# A nanobody against methylglyoxal synthase

The target is methylglyoxal synthase from Desulfocurvibacter africanus.

Target sequence: MPQFIGFVAHDACKDDLLAWVSTHKERFRDRRIVATGTTGGLLAKAFPELSVTQLLSGPLGGDAQLATMIAEDRLALLVFLIDPMSPQPHDVDVRTLLRMAVLHNVPAAFNIATADYLVESRLFGSAYKPGRRDFSEHLGRLKA

Starting nanobody, numbered sequentially along the chain: EVQLVESGGGLVQAGGSLRLSCVASGIIDPNSFMAWYRQPPGNERDWVATIHKGRISYADSVKGRFTVSRDNAKNTLYLQMNSLEPEDTATYYCWDSKLEIWGQGTLVTVSS

Predicted structure:
């Protein structure tokens, strides 16, 4: 299945995400990007040459769409810029995506500094696949 | 209502230079993500350069030849274009992420 890069930003962080993407734009030229709500809309408008798929907004289930992609091993990387001071009611829920990224061992950045490390890593764009927890022995037929 | 007005376009020979300005008619967020785009005749609008809180990025096709700058006191975004080539011929637009508005554009024509 194709691997995507997931971008999410709380309202106060959307311009920081746009600026960060512009700094690393050439690293994303041949990558598939998914982004929630208005973050996806802004990225698509700002960078028409990038492959951006706009998911639903947080209130309409965009976090669930991303969580599903994580569970299906379709997300190679999550960059989720968080506003710790004044998150808005319509902002994507951090806790859900954090839990899913941890559970499925998806590389995740919640600030720009970590995001820089991830995209500048030799592992970015390589065949590297992080190890995953094996749930089969504990859950029978159910998969995470 | 805030408007963005581009200016400074014109006819220039290859190898020449132009300086474009984008002036806002009112107050804009000094920390907004602002960008330059261009639309070549008969083609889609392409990203050219961005500036946000002093972070600047350029499309590969213009890197080293174009320079973006921003004067917040004048509500003005600039694009200095050097070593112009015929493929730089386009209508140039500015864009502000907070207002999500475009200017009317300024035409740049680069002759061989």
């Amino acid at each position: 299945m194709p691997q995507f890069i997931g971008f999410v930003a709380h309202d106060a962080c959307k311009d920081d995400l746009l600026a960060w993407v512009s700094t690393h734009k050439e690293r994303f030229r041949d990558r598939r990007i998914v982004a929630t709500g208005t973050t996806g809309g802004l990225l698509a408008k700002a960078f028409p040459e990038l492959s951006v798929t706009q998911l639903l907004s947080g209130p309409l289930g965009g976090d669930a769409q991303l969580a599903t992609m994580i569970a299906e091993d379709r997300l190679a990387l999550l960059v989720f810029l968080i506003d710790p001071m004044s998150p808005q009611p319509h902002d994507v829920d951090v806790r859900t995506l954090l839990r899913m990224a941890v559970l499925h061992n998806v590389p995740a950045a919640f600030n720009i500094a970590t995001a820089d490390y991830l995209v500048e890593s030799r592992l970015f764009g390589s065949a590297y696949k992080p190890g995953r927890r094996d749930f089969s022995e504990h859950l029978g037929r159910l998969k995470a | 209502e805030v408007q963005l007005v581009e200016s400074g376009g014109g006819l220039v020979q290859a190898g020449g230079s132009l300086r474009l300005s984008c002036v806002a008619s009112g107050i804009i967020d000094p920390n907004s993500f602002m960008a330059w785009y261009r639309q070549p005749p008969g083609n889609e609008r392409d990203w050219v350069a961005t500036i946000h809180k002093g972070r600047i990025s350029y499309a590969d096709s213009v890197k080293g030849r174009f320079t973006v700058s921003r004067d917040n006191a004048k509500n003005t975004l600039y694009l200095q274009m050097n070593s112009l080539e015929p493929e730089d011929t386009a209508t140039y637009y500015c864009w502000d992420s907070k207002l999500e508005i475009w200017g009317q554009g300024t035409l740049v024509t680069v002759s061989s």

All structures and binding outcomes here are a model's predictions, and none comes from an experiment.

## The binder's CDR3 and CDR1

What does S97M, in CDR3, do to the starting design?

Result: The calculation strongly disfavors it. Serine hydrogen-bonds to target D15, whereas the methionine variant has no reliable placement. The longer side chain may not fit beside this helix.

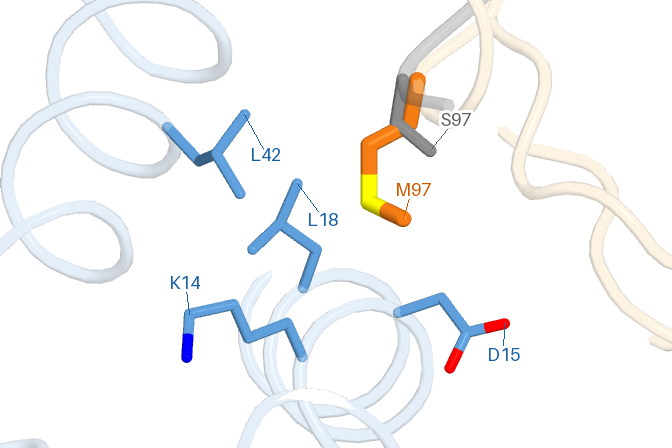
S97M near target K14, D15, L18 and L42, with the old side chain gray, the new one orange and target residues blue. The close-ups each come from a single predicted structure, whose polar contacts are dashed; the text follows the consensus of the predictions, so the two can differ.

How about S32Y, in CDR1?

Result: This variant is far less likely to bind, by the model. Serine only grazes target D15, yet tyrosine leaves the complex unresolved. So faint a contact explains little, though the ring could crowd the loop.

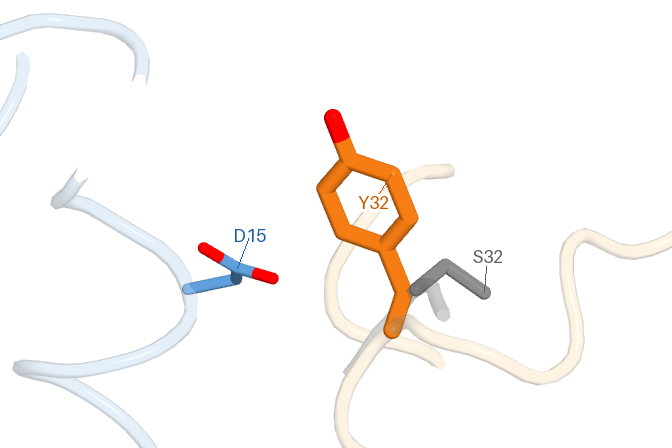
S32Y beside target D15.

And the same two positions changed together, S32R+S97L?

Result: The pair is heavily disfavored. Both serines lie by target D15, and without them the model finds no convincing arrangement. Arginine could in principle pair with aspartate, but both replacements add bulk, and either may be responsible.

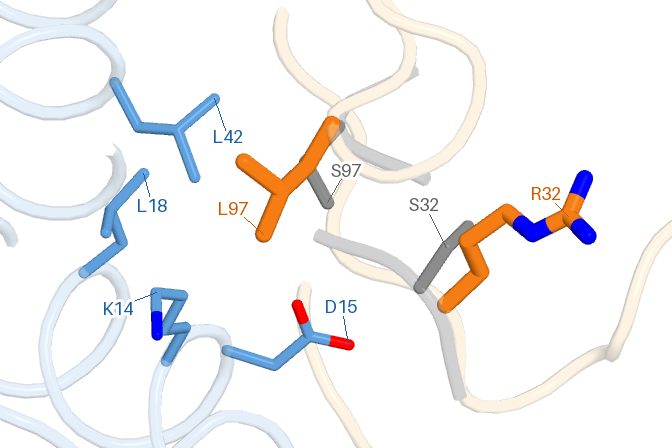
S32R+S97L near target K14, D15, L18 and L42.

## Around target D15, S22 and T23

What happens with S57N, in CDR2?

Result: The calculation favors it, and this variant becomes the parent, the design on which further swaps are made. Serine rests against target S22, while asparagine touches and hydrogen-bonds to both S22 and T23. A compact polar group plausibly suits those two hydroxyls.

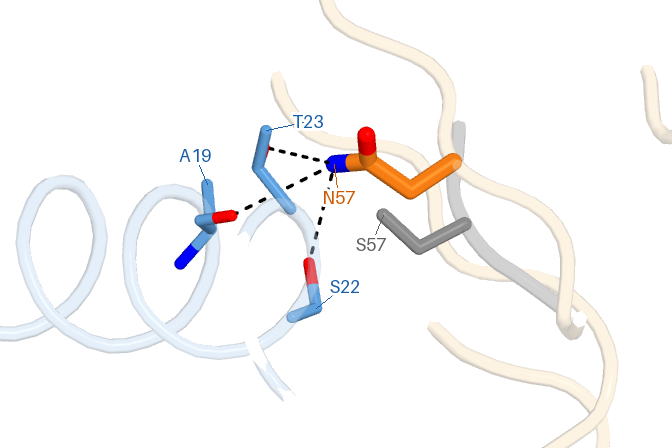
S57N near target A19, S22 and T23.

What if a CDR3 side chain is removed, with S97G?

Result: Binding becomes much less likely in the model. The serine that bonds to target D15 is gone, and the docking is uncertain. Bulk cannot be the problem here, but glycine may make the loop too flexible.

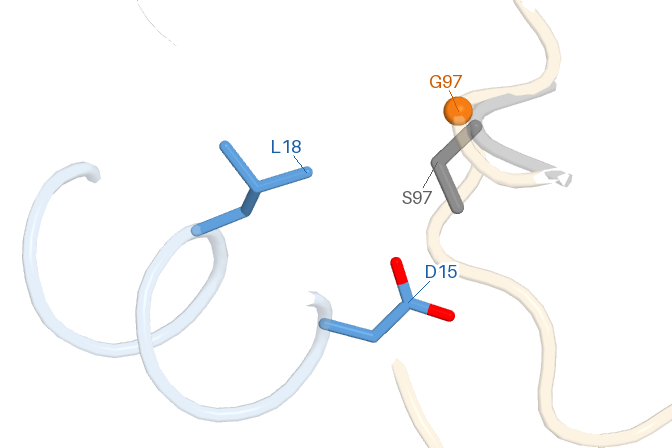
S97G laid onto the parent's pose, near target D15 and L18.

How does F33S+S97D, spanning CDR1 and CDR3, fare?

Result: It is strongly disfavored, with no dependable pose. The parent's F33 lies against target D15, L18 and A19, a surface too broad for serine to cover. Aspartate at 97 would also put negative charge near target D15. Either could account for the loss.

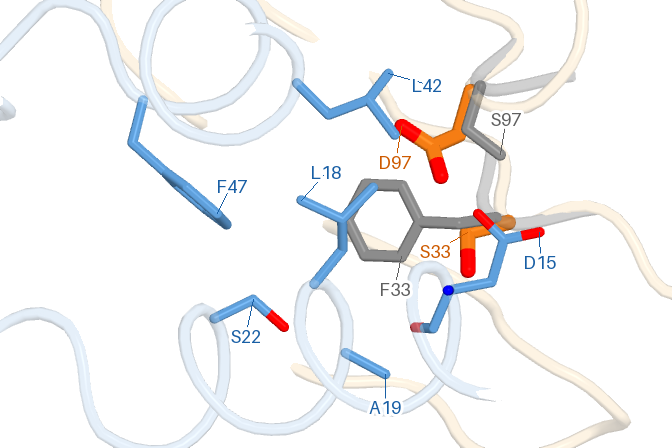
F33S+S97D laid onto the parent's pose, near target D15, L18, A19, S22, L42 and F47.

What about F33Y+K98H, in the same two loops?

Result: By the model, this variant is far less likely to bind. No clear complex replaces the parent's F33 packing and the salt bridge from K98 to target D15. Tyrosine may bury a hydroxyl, and histidine is mostly uncharged, but their effects cannot be separated.

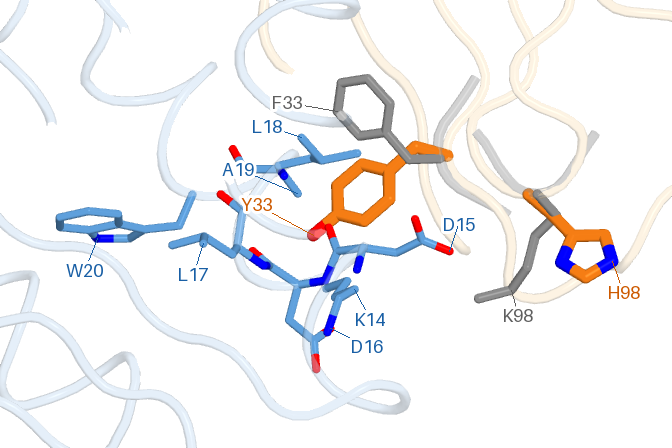
F33Y+K98H laid onto the parent's pose, near the target stretch from K14 to W20.

## The base of CDR3 and the CDR2 face

What follows from W95E, in CDR3?

Result: The calculation disfavors it by a wide margin. Tryptophan sits against target L42 and A46, while the glutamate variant cannot be placed with confidence. A small, charged side chain is probably a poor match for this nonpolar patch.

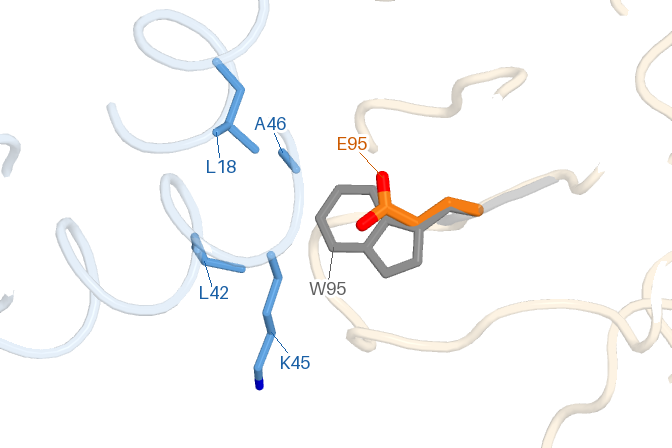
W95E laid onto the parent's pose, near target L18, L42, K45 and A46.

How do two CDR2 swaps, T50N+G54K, compare with the parent?

Result: The model finds binding more likely, so both are carried forward. N50 keeps threonine's hydrogen bond to target S22 but not its packing, and position 54 has no lasting target contact before or after. Elsewhere, binder D46 no longer lies close to target E49. Relief of that repulsion may help, though neither swap can be credited alone.

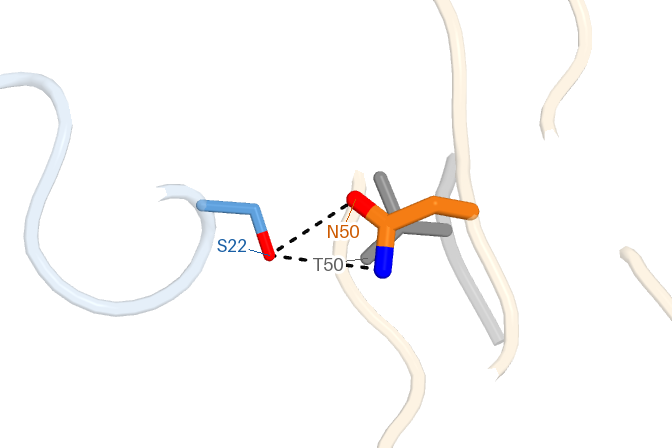
T50N beside target S22.

What does N57F do on this CDR2 face?

Result: It is sharply disfavored. Phenylalanine touches target T23 but cannot make asparagine's hydrogen bonds to S22 and T23. Binder W47 also loses contact with target F47, and binder R55 with target A19, suggesting that the ring disturbs the wider fit.

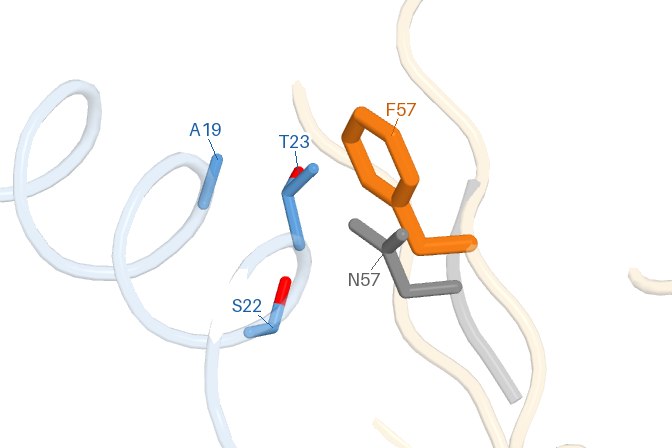
N57F near target A19, S22 and T23.

## The three loops along the target helices

Back in CDR1, what is the effect of N31Y?

Result: The predicted likelihood of binding is about unchanged, and the parent stays. Asparagine and tyrosine alike only brush target D15, so this position probably leaves room for a ring without rewarding it.

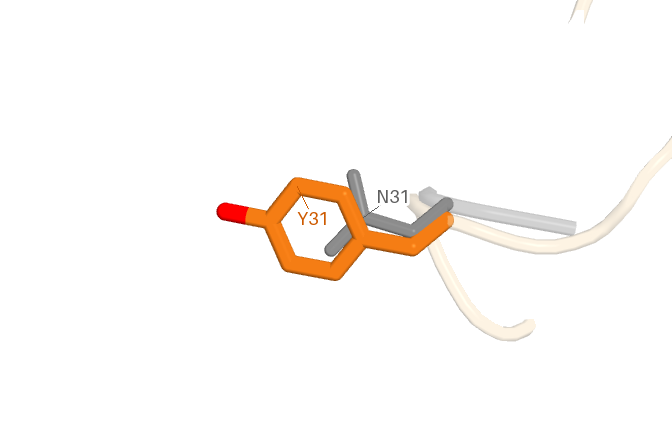
N31Y, with no target residue close enough to be drawn.

What if the CDR2 swap is paired with one in CDR3, as N57F+K98G?

Result: Binding is far less likely, by the model, and no trustworthy pose emerges. The swaps remove the side chains that hydrogen-bond to target S22 and T23 and form a salt bridge with D15. N57F is already costly alone, so the part played by K98G is unclear.

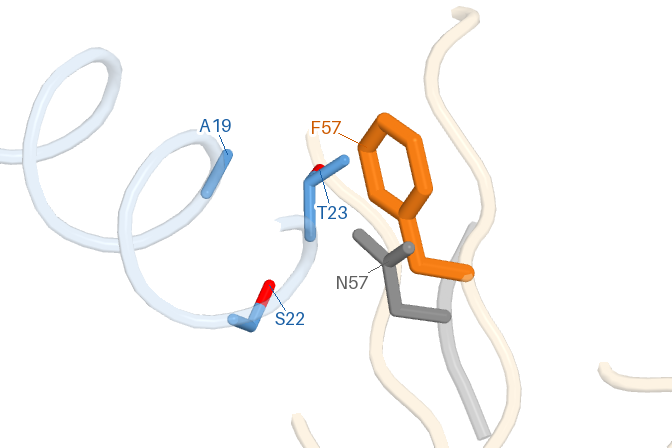
N57F near target A19, S22 and T23.

How does CDR3 respond to W95L+S97G?

Result: The calculation weighs heavily against this variant. In the parent, W95 spans target L18, L42, K45 and A46, and S97 bonds to D15; the variant has no settled position. Leucine offers less surface, but S97G is strongly disfavored even alone, so leucine's own cost is unknown.

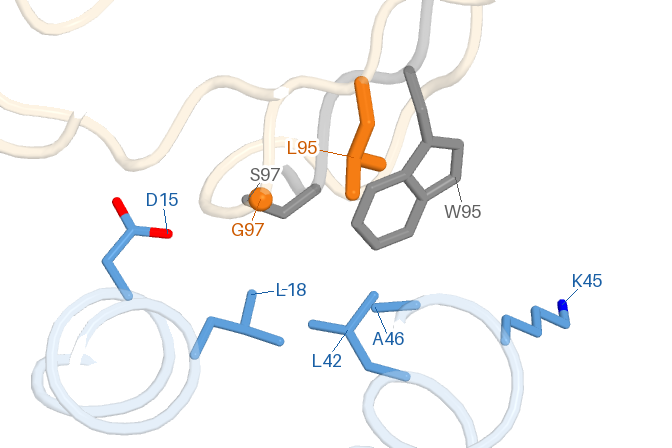
W95L+S97G near target D15, L18, L42, K45 and A46.

And F33R, in CDR1?

Result: This swap is strongly disfavored. The phenylalanine packing on target D15, L18 and A19 gives way to an uncertain complex. Although D15 is acidic, a charged side chain probably sits badly against the nonpolar L18 and A19.

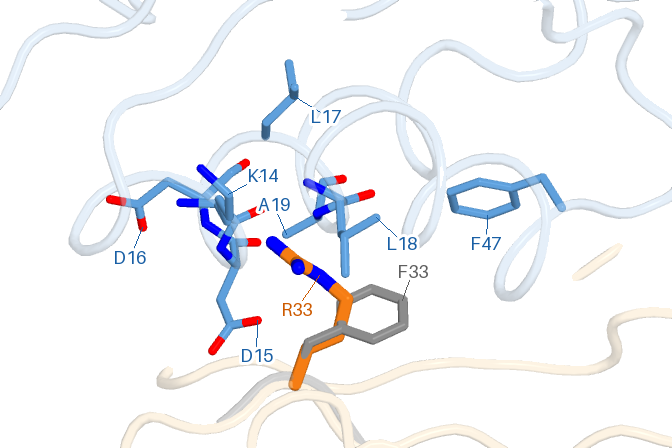
F33R laid onto the parent's pose, near the target stretch from K14 to A19, and F47.

## Neighbors of target A19, D15 and K45

What comes of R55H, in CDR2?

Result: The model rates it less likely to bind. Arginine reaches target A19, while histidine keeps no consistent contact. Its shorter reach may be part of the reason.

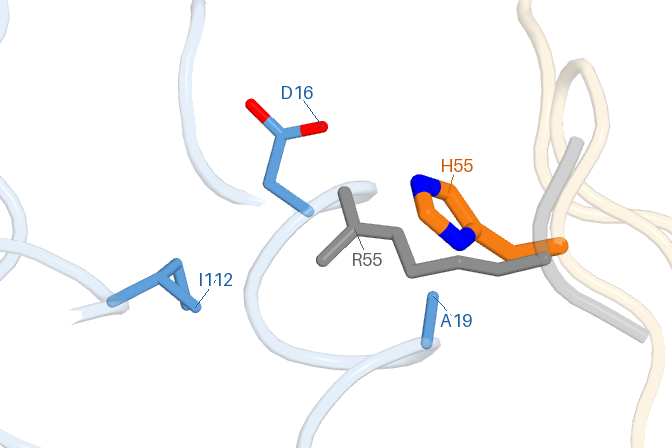
R55H near target D16, A19 and I112.

What about S32N+S97A, in CDR1 and CDR3?

Result: The pair is neither clearly favored nor disfavored, and the parent is kept. N32 skims target D15 as serine does, and A97 trades the hydrogen bond to D15 for light contact with D15, L18 and L42. Binder R55 leaves target A19, and the salt bridge from binder K98 to target D15 disappears too.

Those contacts are therefore dispensable in this setting. Since alanine is tolerated here while methionine and glycine are not, position 97 seems to need a small side chain more than a hydroxyl.

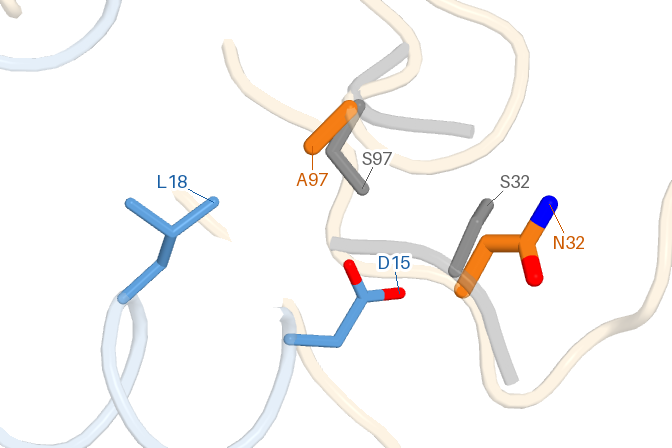
S32N+S97A near target D15 and L18.

How does N57S+E100Q, in CDR2 and CDR3, turn out?

Result: It is favored by the calculation, and both swaps are kept. The restored S57 now hydrogen-bonds to both target S22 and T23, though it packs only against S22. Q100 still rests on target L42 and replaces glutamate's salt bridge to K45 with a hydrogen bond. These contacts do not explain the gain, and neither swap is tested alone.

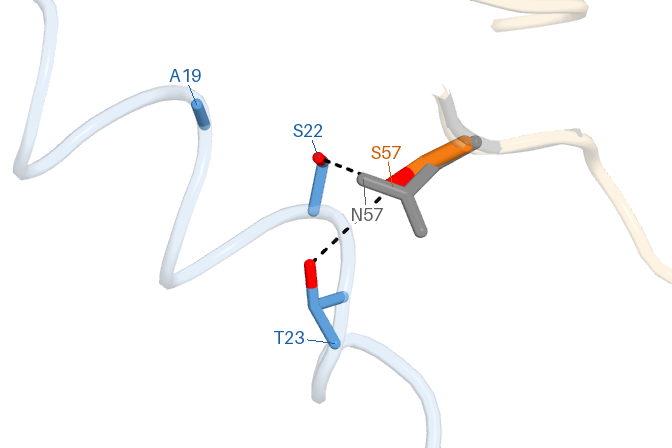
N57S near target A19, S22 and T23.

## The whole interface

That last variant is the best overall. It differs from the start by T50N+G54K+E100Q, has a confidently modelled interface and is predicted to be far more likely to bind.

Final nanobody: EVQLVESGGGLVQAGGSLRLSCVASGIIDPNSFMAWYRQPPGNERDWVANIHKKRISYADSVKGRFTVSRDNAKNTLYLQMNSLEPEDTATYYCWDSKLQIWGQGTLVTVSS

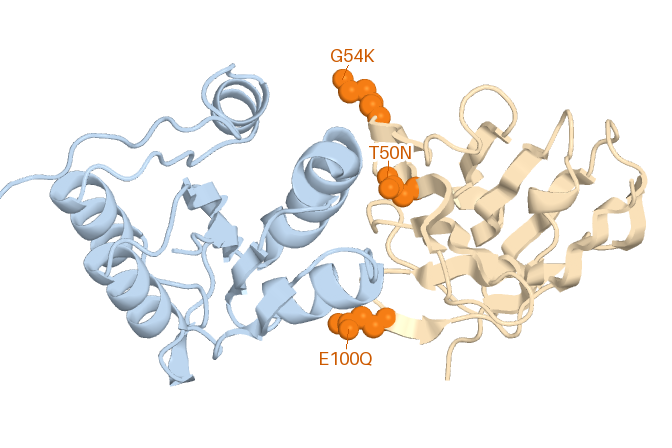
The final complex, with the target pale blue, the binder pale orange and side chains that differ from the start as orange spheres.

What does this target want from a binder? The predictions favor large nonpolar rings on its helices: binder F33 against target D15, L18 and A19, and binder W95 against target L42, K45 and A46. The framework's Y37 and W47, never varied, add contacts at target A46 and at S22, K25 and F47, respectively.

Around these rings, the favored designs place compact polar side chains at binder 50 and 57 for target S22 and T23, arginine at 55 by target A19, and glutamine at 100 by target K45. Binder K53 and K98 pair with target D16 and D15, although neither lysine is tested alone. Binder 97 does best with serine, or alanine in the one pairing tried.

The predictions argue against charge at binder 33 or 95, bulk at 32, 57 or 97, and glycine at 97.